Replacements in a minibinder against a DUF2147 domain-containing protein

The starting design is a 64-residue minibinder with an N-terminal loop and two helices, modelled against a DUF2147 domain-containing protein from Alphaproteobacteria.

Target sequence: MRHLSFCLAPLMVLNASPAYADSAHVGSEHIKGQWARDDGRSRVEISRCGDDWCAVNLWIKPGTKDEKAGDVLIMTLKPEGDKSLSGSAYDPQRKLTYSIRIKTGAEVMTTEGCFLGLFCRSVQWSRL

Starting binder sequence: QPVFTANGMSLPESLRFLRKLLKQLEEQQKKGGKPSPEIQDLIEQIKRFIKLLEEEKEEEEKQQ

This is the structural model for those sequences.
């Protein structure tokens, strides 16, 4: 929860409404956290970055070309049914945009990214 | 990632398809009239995706 506090606020309280759990993001909070790719090639952390979600590489298997810890994927996501999200993902390292769909449970997440809606890759992740 | 696929196309088939599409889009942008910034952005993204697929092909060949 987020709230606004002002040091100079008068004693007449702006109600500290519970900082809106951003209702547009209620269905998406399940993706937050650290995830290991099931093939052992990477670990990522997913967190809020403004109105988007960022997946940041925590670790990349040694010998992997053109990926490293610290690399970011920026995802603009909307709920698409229960436990499903869809939208776009931007890779600033490669300057590529994909469509993306995510299905997540408490312990397992499946991501599908598609270029041009035609060239798709699906990846399964386990929560750390 | 080596699992990008389209309609059962292999990696070489996908590259051939994308290269043909790229050439067609570039020819369309050369025809008279006003170039579309949206199509130009698509052209640039296709070029970058081709490079990604070529890098994945090279990695597969090294590991064999």
């Amino acid at each position: 929860m987020r709230h606004l506090s002002f040091c100079l606020a008068p004693l007449m309280v702006l109600n500290a409404s519970p900082a809106y759990a951003d209702s547009a993001h209620v269905g998406s909070e399940h993706i937050k956290g650290q995830w290991a790719r099931d093939d052992g090639r990477s670990r990522v952390e997913i967190s809020r970055c403004g109105d988007d979600w960022c997946a940041v590489n925590l670790w990349i298997k040694p010998g992997t070309k053109d990926e490293k810890a610290g690399d970011v994927l920026i995802m603009t996501l909307k709920p698409e049914g229960d436990k499903s999200l869809s939208g776009s993902a931007y890779d600033p390292q490669r300057k590529l945009t994909y469509s993306i769909r995510i299905k997540t449970g408490a312990e397992v997440m499946t991501t599908e990214g598609c270029f041009l809606g035609l060239f798709c890759r699906s990846v399964q992740w386990s929560r750390l | 990632q080596p699992v990008f696929t389209a309609n059962g196309m292999s990696l070489p088939e996908s590259l051939r398809f994308l290269r043909k599409l790229l050439k067609q889009l570039e020819e369309q942008q050369k025809k008279g009239g006003k170039p579309s910034p949206e199509i130009q952005d698509l052209i640039e993204q296709i070029k970058r995706f081709i490079k990604l697929l070529e890098e994945e092909k090279e990695e597969e060949e090294k590991q064999q």

The binder's loop lies along a target strand, where binder Thr5 forms a backbone hydrogen bond with target Cys120. Binder Phe4, Ala6, Met9, Ser14, Phe17, Leu18 and Phe49 gather around target Phe119. Helix 2 crosses target Leu96, Tyr98 and Phe115, and its acidic end reaches target Lys65 and Asp66. All structures and effects described here are computational predictions, assessed at the interface rather than measured. Each mutant is made from and compared with the current lead, initially the starting design.

1. A6R/Q45V/E59N is predicted to destabilize the complex. Binder Arg6 gives up alanine's packing on target Leu118 and Phe119 and, despite a new backbone hydrogen bond, brings positive charge near target Arg101. Binder Val45 cannot make glutamine's hydrogen bond to the backbone of target Thr97, and binder Phe4 loses most of its packing. These losses probably outweigh the new bond from binder Asn59 to the target Lys65 backbone.

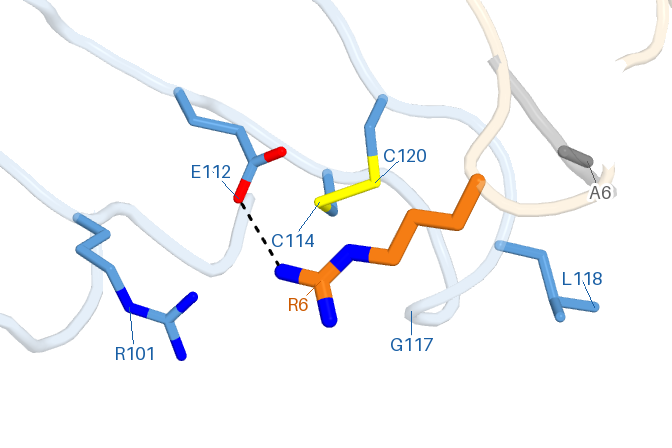
A6R near target Arg101, Leu118 and Cys120, with the old side chain gray, the new one orange and target residues blue. Only one of the repeated predictions is pictured each time, with dashes for its possible hydrogen bonds; the text counts only contacts that most of the models share.

2. Q1E/L18Q/L52M is expected to be a much weaker binder. Binder position 1 still makes no steady contact, Gln18 still meets target Phe119, and Met52 still meets target Arg94. The salt bridge from binder Glu58 to target Lys65 disappears, but the contacts otherwise change little. A plausible cost is the polar amide that now takes leucine's place against an aromatic ring.

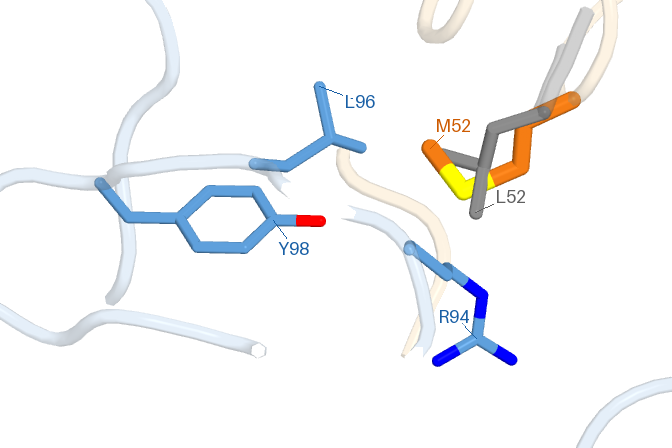
L52M beside target Arg94, Leu96 and Tyr98.

3. F4W/I46F/E58D is predicted to be deleterious. Binder Trp4 keeps phenylalanine's partners and also reaches target Gly113 and Cys114. However, binder Phe46 rests on target Leu116 instead of Phe115, and the shorter Asp58 no longer pairs with target Lys65. Binder Ala6 also leaves target Leu118. The extra reach in the loop apparently does not make up for these losses.

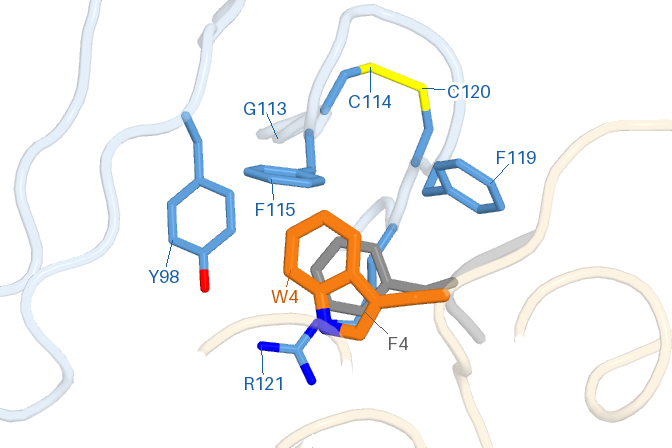
F4W among target Tyr98, Gly113, Cys114, Phe119 and Arg121.

4. For F4N/T5M, the predicted effect is neutral, and the starting design remains the current lead. Binder Asn4 only grazes target Cys120, where phenylalanine lay against Tyr98, Phe119, Cys120 and Arg121. Binder Met5 trades the backbone hydrogen bond for packing on target Phe119. The methionine may restore some of the lost hydrophobic contact, though the two replacements are not tested separately.

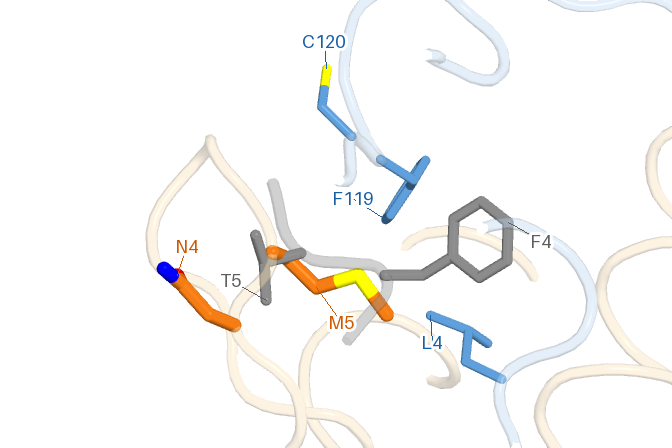
F4N and T5M near target Phe119 and Cys120.

5. Q1L/M9K/I46A is expected to reduce affinity. The binder shifts, and its previously free first residue, now leucine, settles against target Asn57, Glu67 and the stretch from Asp71 to Leu73. Meanwhile binder Lys9 loses methionine's contact with target Phe119, and Ala46 hardly reaches target Phe115. New contacts at the tip seem a poor exchange for nonpolar packing on these two rings.

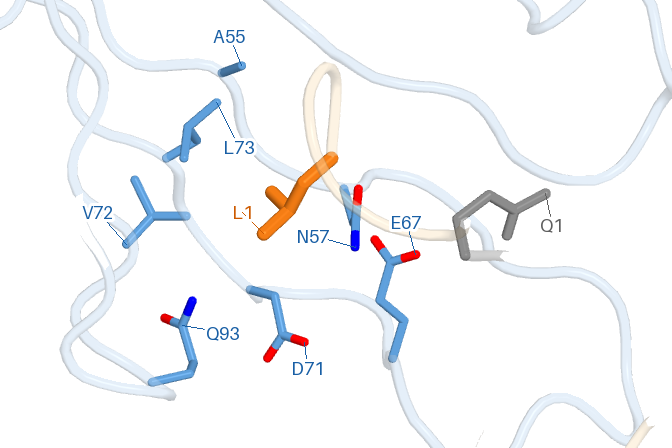
Q1L near target Asn57, Glu67, Val72 and Leu73.

6. V3M/T5S/L18D is predicted to destabilize the complex severely. The mutant has no reliable placement on the target, so its contacts cannot be read. In the current lead, binder Val3 only brushes the target, Thr5 bonds through its backbone, and Leu18 lies against target Phe119. Aspartate at 18 is the likeliest culprit, since burying a charge beside a nonpolar ring is costly.

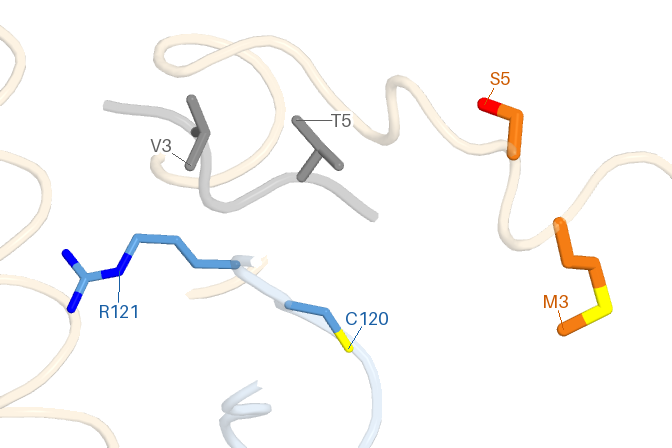
V3M and T5S laid onto the earlier design's pose, beside target Cys120 and Arg121.

7. With F17L/R48Y/L52F, a large drop in affinity is expected. Binder Leu17 stays on target Phe119, but Tyr48 exchanges arginine's hydrogen bond to the target Lys95 backbone for one to Arg94. Binder Phe52 moves from target Arg94 to Arg121. The pose changes, parting binder Phe49 from target Leu96 and binder Ala6 from target Leu118 and Phe119. Two new rings on helix 2 may be more than this surface accommodates.

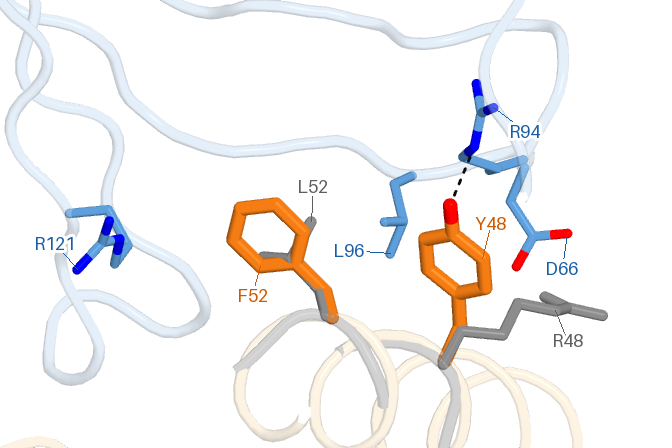
R48Y and L52F near target Asp66, Arg94, Leu96 and Arg121.

8. S14M/K62R is predicted to stabilize the complex and becomes the current lead. Binder position 14 still touches target Phe119, now with a flexible, nonpolar side chain in place of a small hydroxyl-bearing one. Binder Arg62 approaches the like-charged target Lys65, where lysine had no steady contact, and binder Glu58 loses its salt bridge. As neither of those changes looks helpful, better coverage of the ring by Met14 is the more likely explanation.

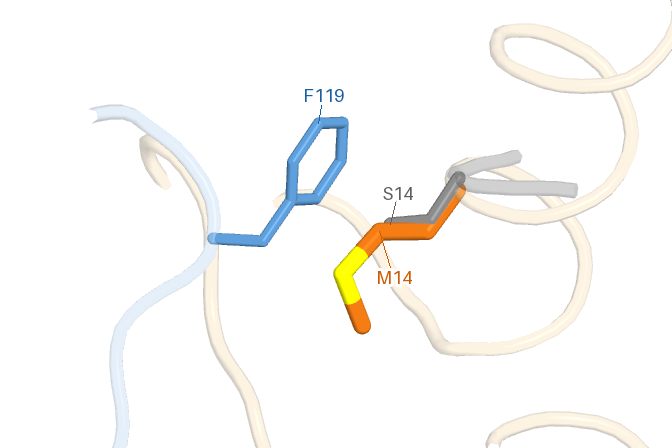
S14M beside target Phe119.

9. V3T/F17S/L52I is expected to leave affinity about the same and is not carried forward. Binder Thr3 skims target Cys120 and Arg121 as valine did, and Ile52 keeps leucine's contact with target Arg94. Binder Ser17 no longer touches target Phe119, while binder Gln45 gains packing on target Leu96. This suggests that the ring at 17 is dispensable, at least with Met14 present.

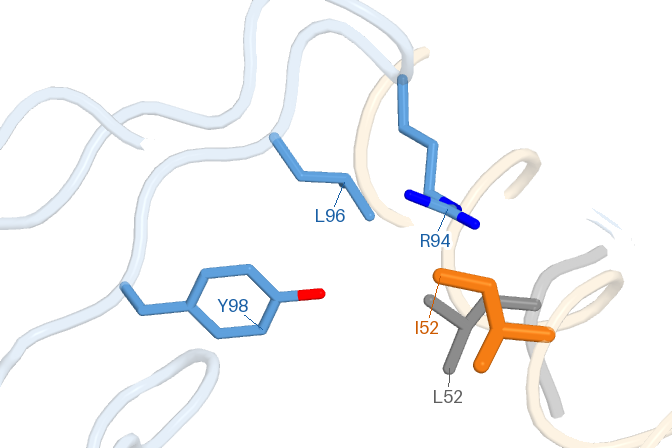
L52I beside target Arg94, Leu96 and Tyr98.

10. F4W/G33K/R62K is predicted to be neutral, so the current lead stands. Binder Trp4 covers the same target residues as phenylalanine, and Thr5 gains another hydrogen bond to the target Cys120 backbone. Binder position 33 stays clear of the target, and Lys62 remains near target Lys65. Undoing K62R at no apparent cost fits the idea that Met14 supplied the earlier gain.

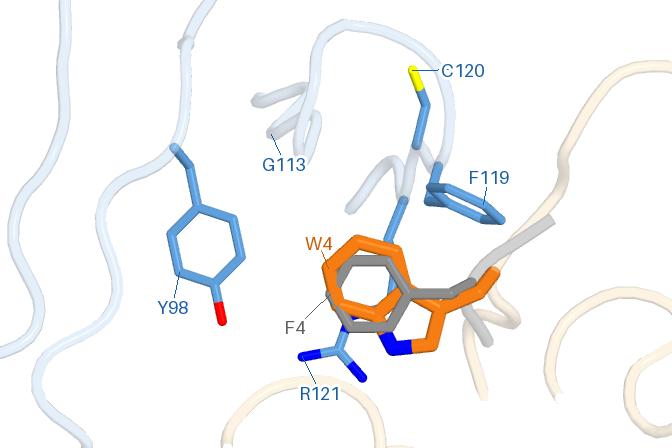
F4W among target Tyr98, Phe119, Cys120 and Arg121.

11. L18E/F49V is predicted to be strongly deleterious, and no dependable pose is found. In the current lead, binder Phe49 spans target Leu96, Tyr98, Phe115 and Phe119, which valine is probably too small to do. Binder Glu18 would put a charge where leucine meets target Phe119. Either could be responsible, but the result resembles those of the other mutants with a polar residue at 18.

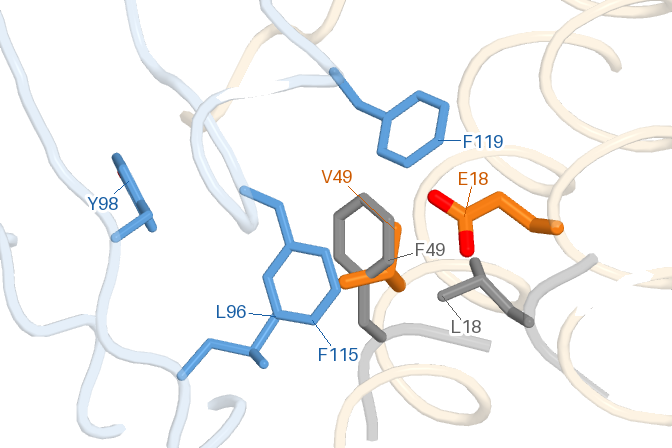
F49V and L18E with target Leu96, Tyr98, Phe115 and Phe119.

12. F4T/R48L is expected to be a weaker binder. Binder Thr4 retains only glancing contact with target Phe119 and Cys120. Binder Leu48 still lies on target Lys95 and Leu96 but cannot donate arginine's hydrogen bond. The binder shifts, and its Gln45 takes over the bond to the target Lys95 backbone. Unlike F4N/T5M, this mutant adds no nonpolar side chain to the loop, which may leave the missing ring uncompensated.

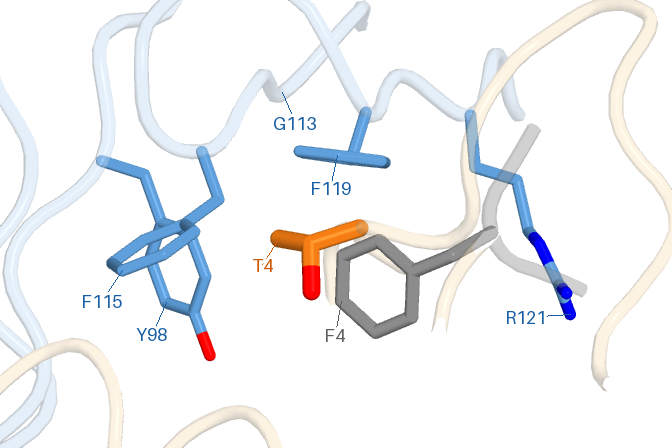
F4T near target Tyr98, Phe119 and Arg121.

13. V3T/F4W/L52V is expected to enhance affinity and takes over as the current lead. Binder Thr3 remains peripheral, Trp4 keeps phenylalanine's partners, and Thr5 again gains a hydrogen bond to the target Cys120 backbone. Binder Val52 rests only lightly on target Arg94, Leu96 and Tyr98, while Glu55 now packs on target Asp66. V3T and F4W each appeared in a neutral mutant, so the smaller residue at 52, or the combination, may let the binder seat better.

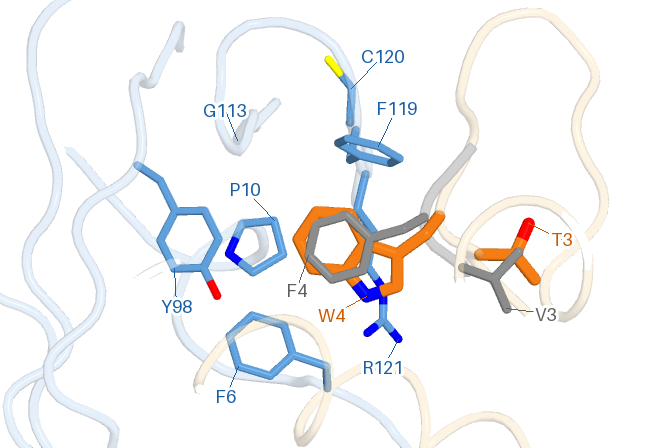
F4W and V3T near target Tyr98, Phe119, Cys120 and Arg121.

14. P2W/V52R is predicted to destabilize the complex. Binder Trp2 keeps proline's contact with target Asp39 but exchanges Arg121 and Val123 for Arg41. Binder Arg52 forms a salt bridge with target Asp66, and binder Glu55 gains one with target Arg94. However, Arg52 also lies close to target Arg94 and Arg121, and binder Ala6 loses target Leu118. Repulsion and the altered loop packing may outweigh the new ion pairs.

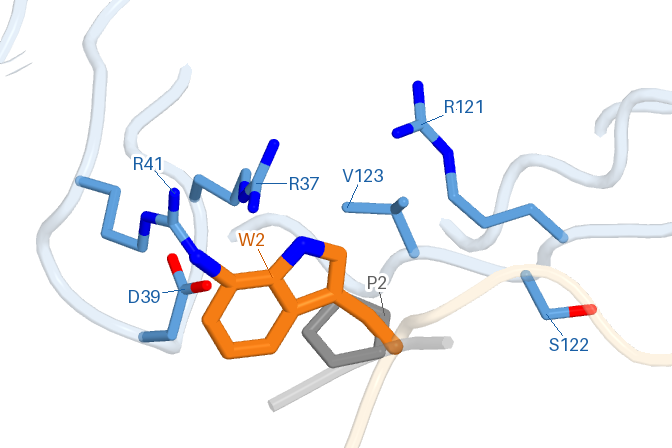
P2W near target Asp39, Arg41, Arg121 and Val123.

15. A weaker binder is expected from V52F/E55L. Binder Phe52 packs more fully than valine on target Arg94 and Leu96, and Leu55 keeps the contact with target Asp66 while removing a like-charge pairing. Both look favorable, so the local contacts do not explain the result. Binder Ala6 again loses target Leu118, hinting that bulk at 52 disturbs the fit elsewhere.

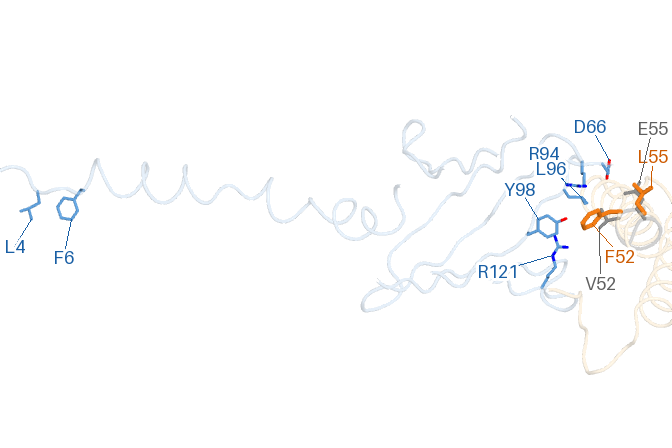
V52F and E55L near target Asp66, Arg94, Leu96 and Arg121.

16. F17V/Q24A is predicted to have essentially no effect on stability and is not kept. Binder Val17 falls short of target Phe119, position 24 makes no steady contact either way, and binder Thr5 loses its extra bond to target Cys120. As with F17S, the remaining side chains around the target ring appear sufficient.

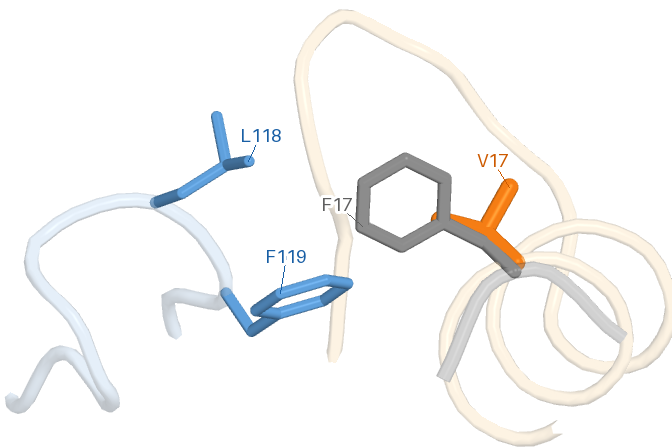
F17V near target Leu118 and Phe119.

The best design overall is mutant 13, which carries V3T/F4W/S14M/L52V/K62R relative to the start. It is predicted to be a stronger binder than the starting design, and its interface is modelled with confidence.

Final binder sequence: QPTWTANGMSLPEMLRFLRKLLKQLEEQQKKGGKPSPEIQDLIEQIKRFIKVLEEEKEEEERQQ

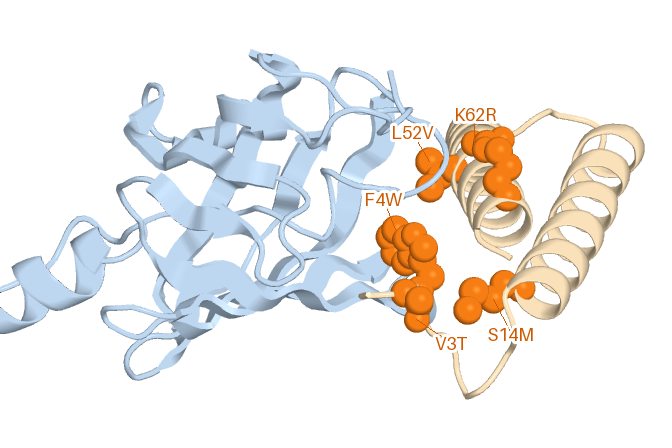
The final complex, with the target pale blue, the binder pale orange and side chains that differ from the start shown as orange spheres.

For this target, the predictions favor nonpolar cover around Phe119 and its neighbors Leu96, Tyr98 and Phe115. In the binder, that means leucine at 18, phenylalanine at 49, methionine at 14 and a medium-sized aliphatic residue such as isoleucine at 46, while position 17 tolerates smaller side chains. Along the target strand at Cys120, the favored binder loop has an aromatic residue at 4, backbone pairing at 5 and a small residue at 6, although Asn4 with Met5 is tolerated. Helix 2 fares best with Arg48 bonding to the target Lys95 backbone and a compact aliphatic residue at 52.

The clearest thing to avoid is a polar or charged residue at binder position 18, present in three mutants with large predicted losses. Aromatic residues at 52, and arginine at 6 or 52 near the target's own arginines, also accompany predicted losses. Extra salt bridges or contacts at the edges do not appear to compensate for disturbed central packing. Because every mutant combines replacements, these preferences for individual positions remain inferences.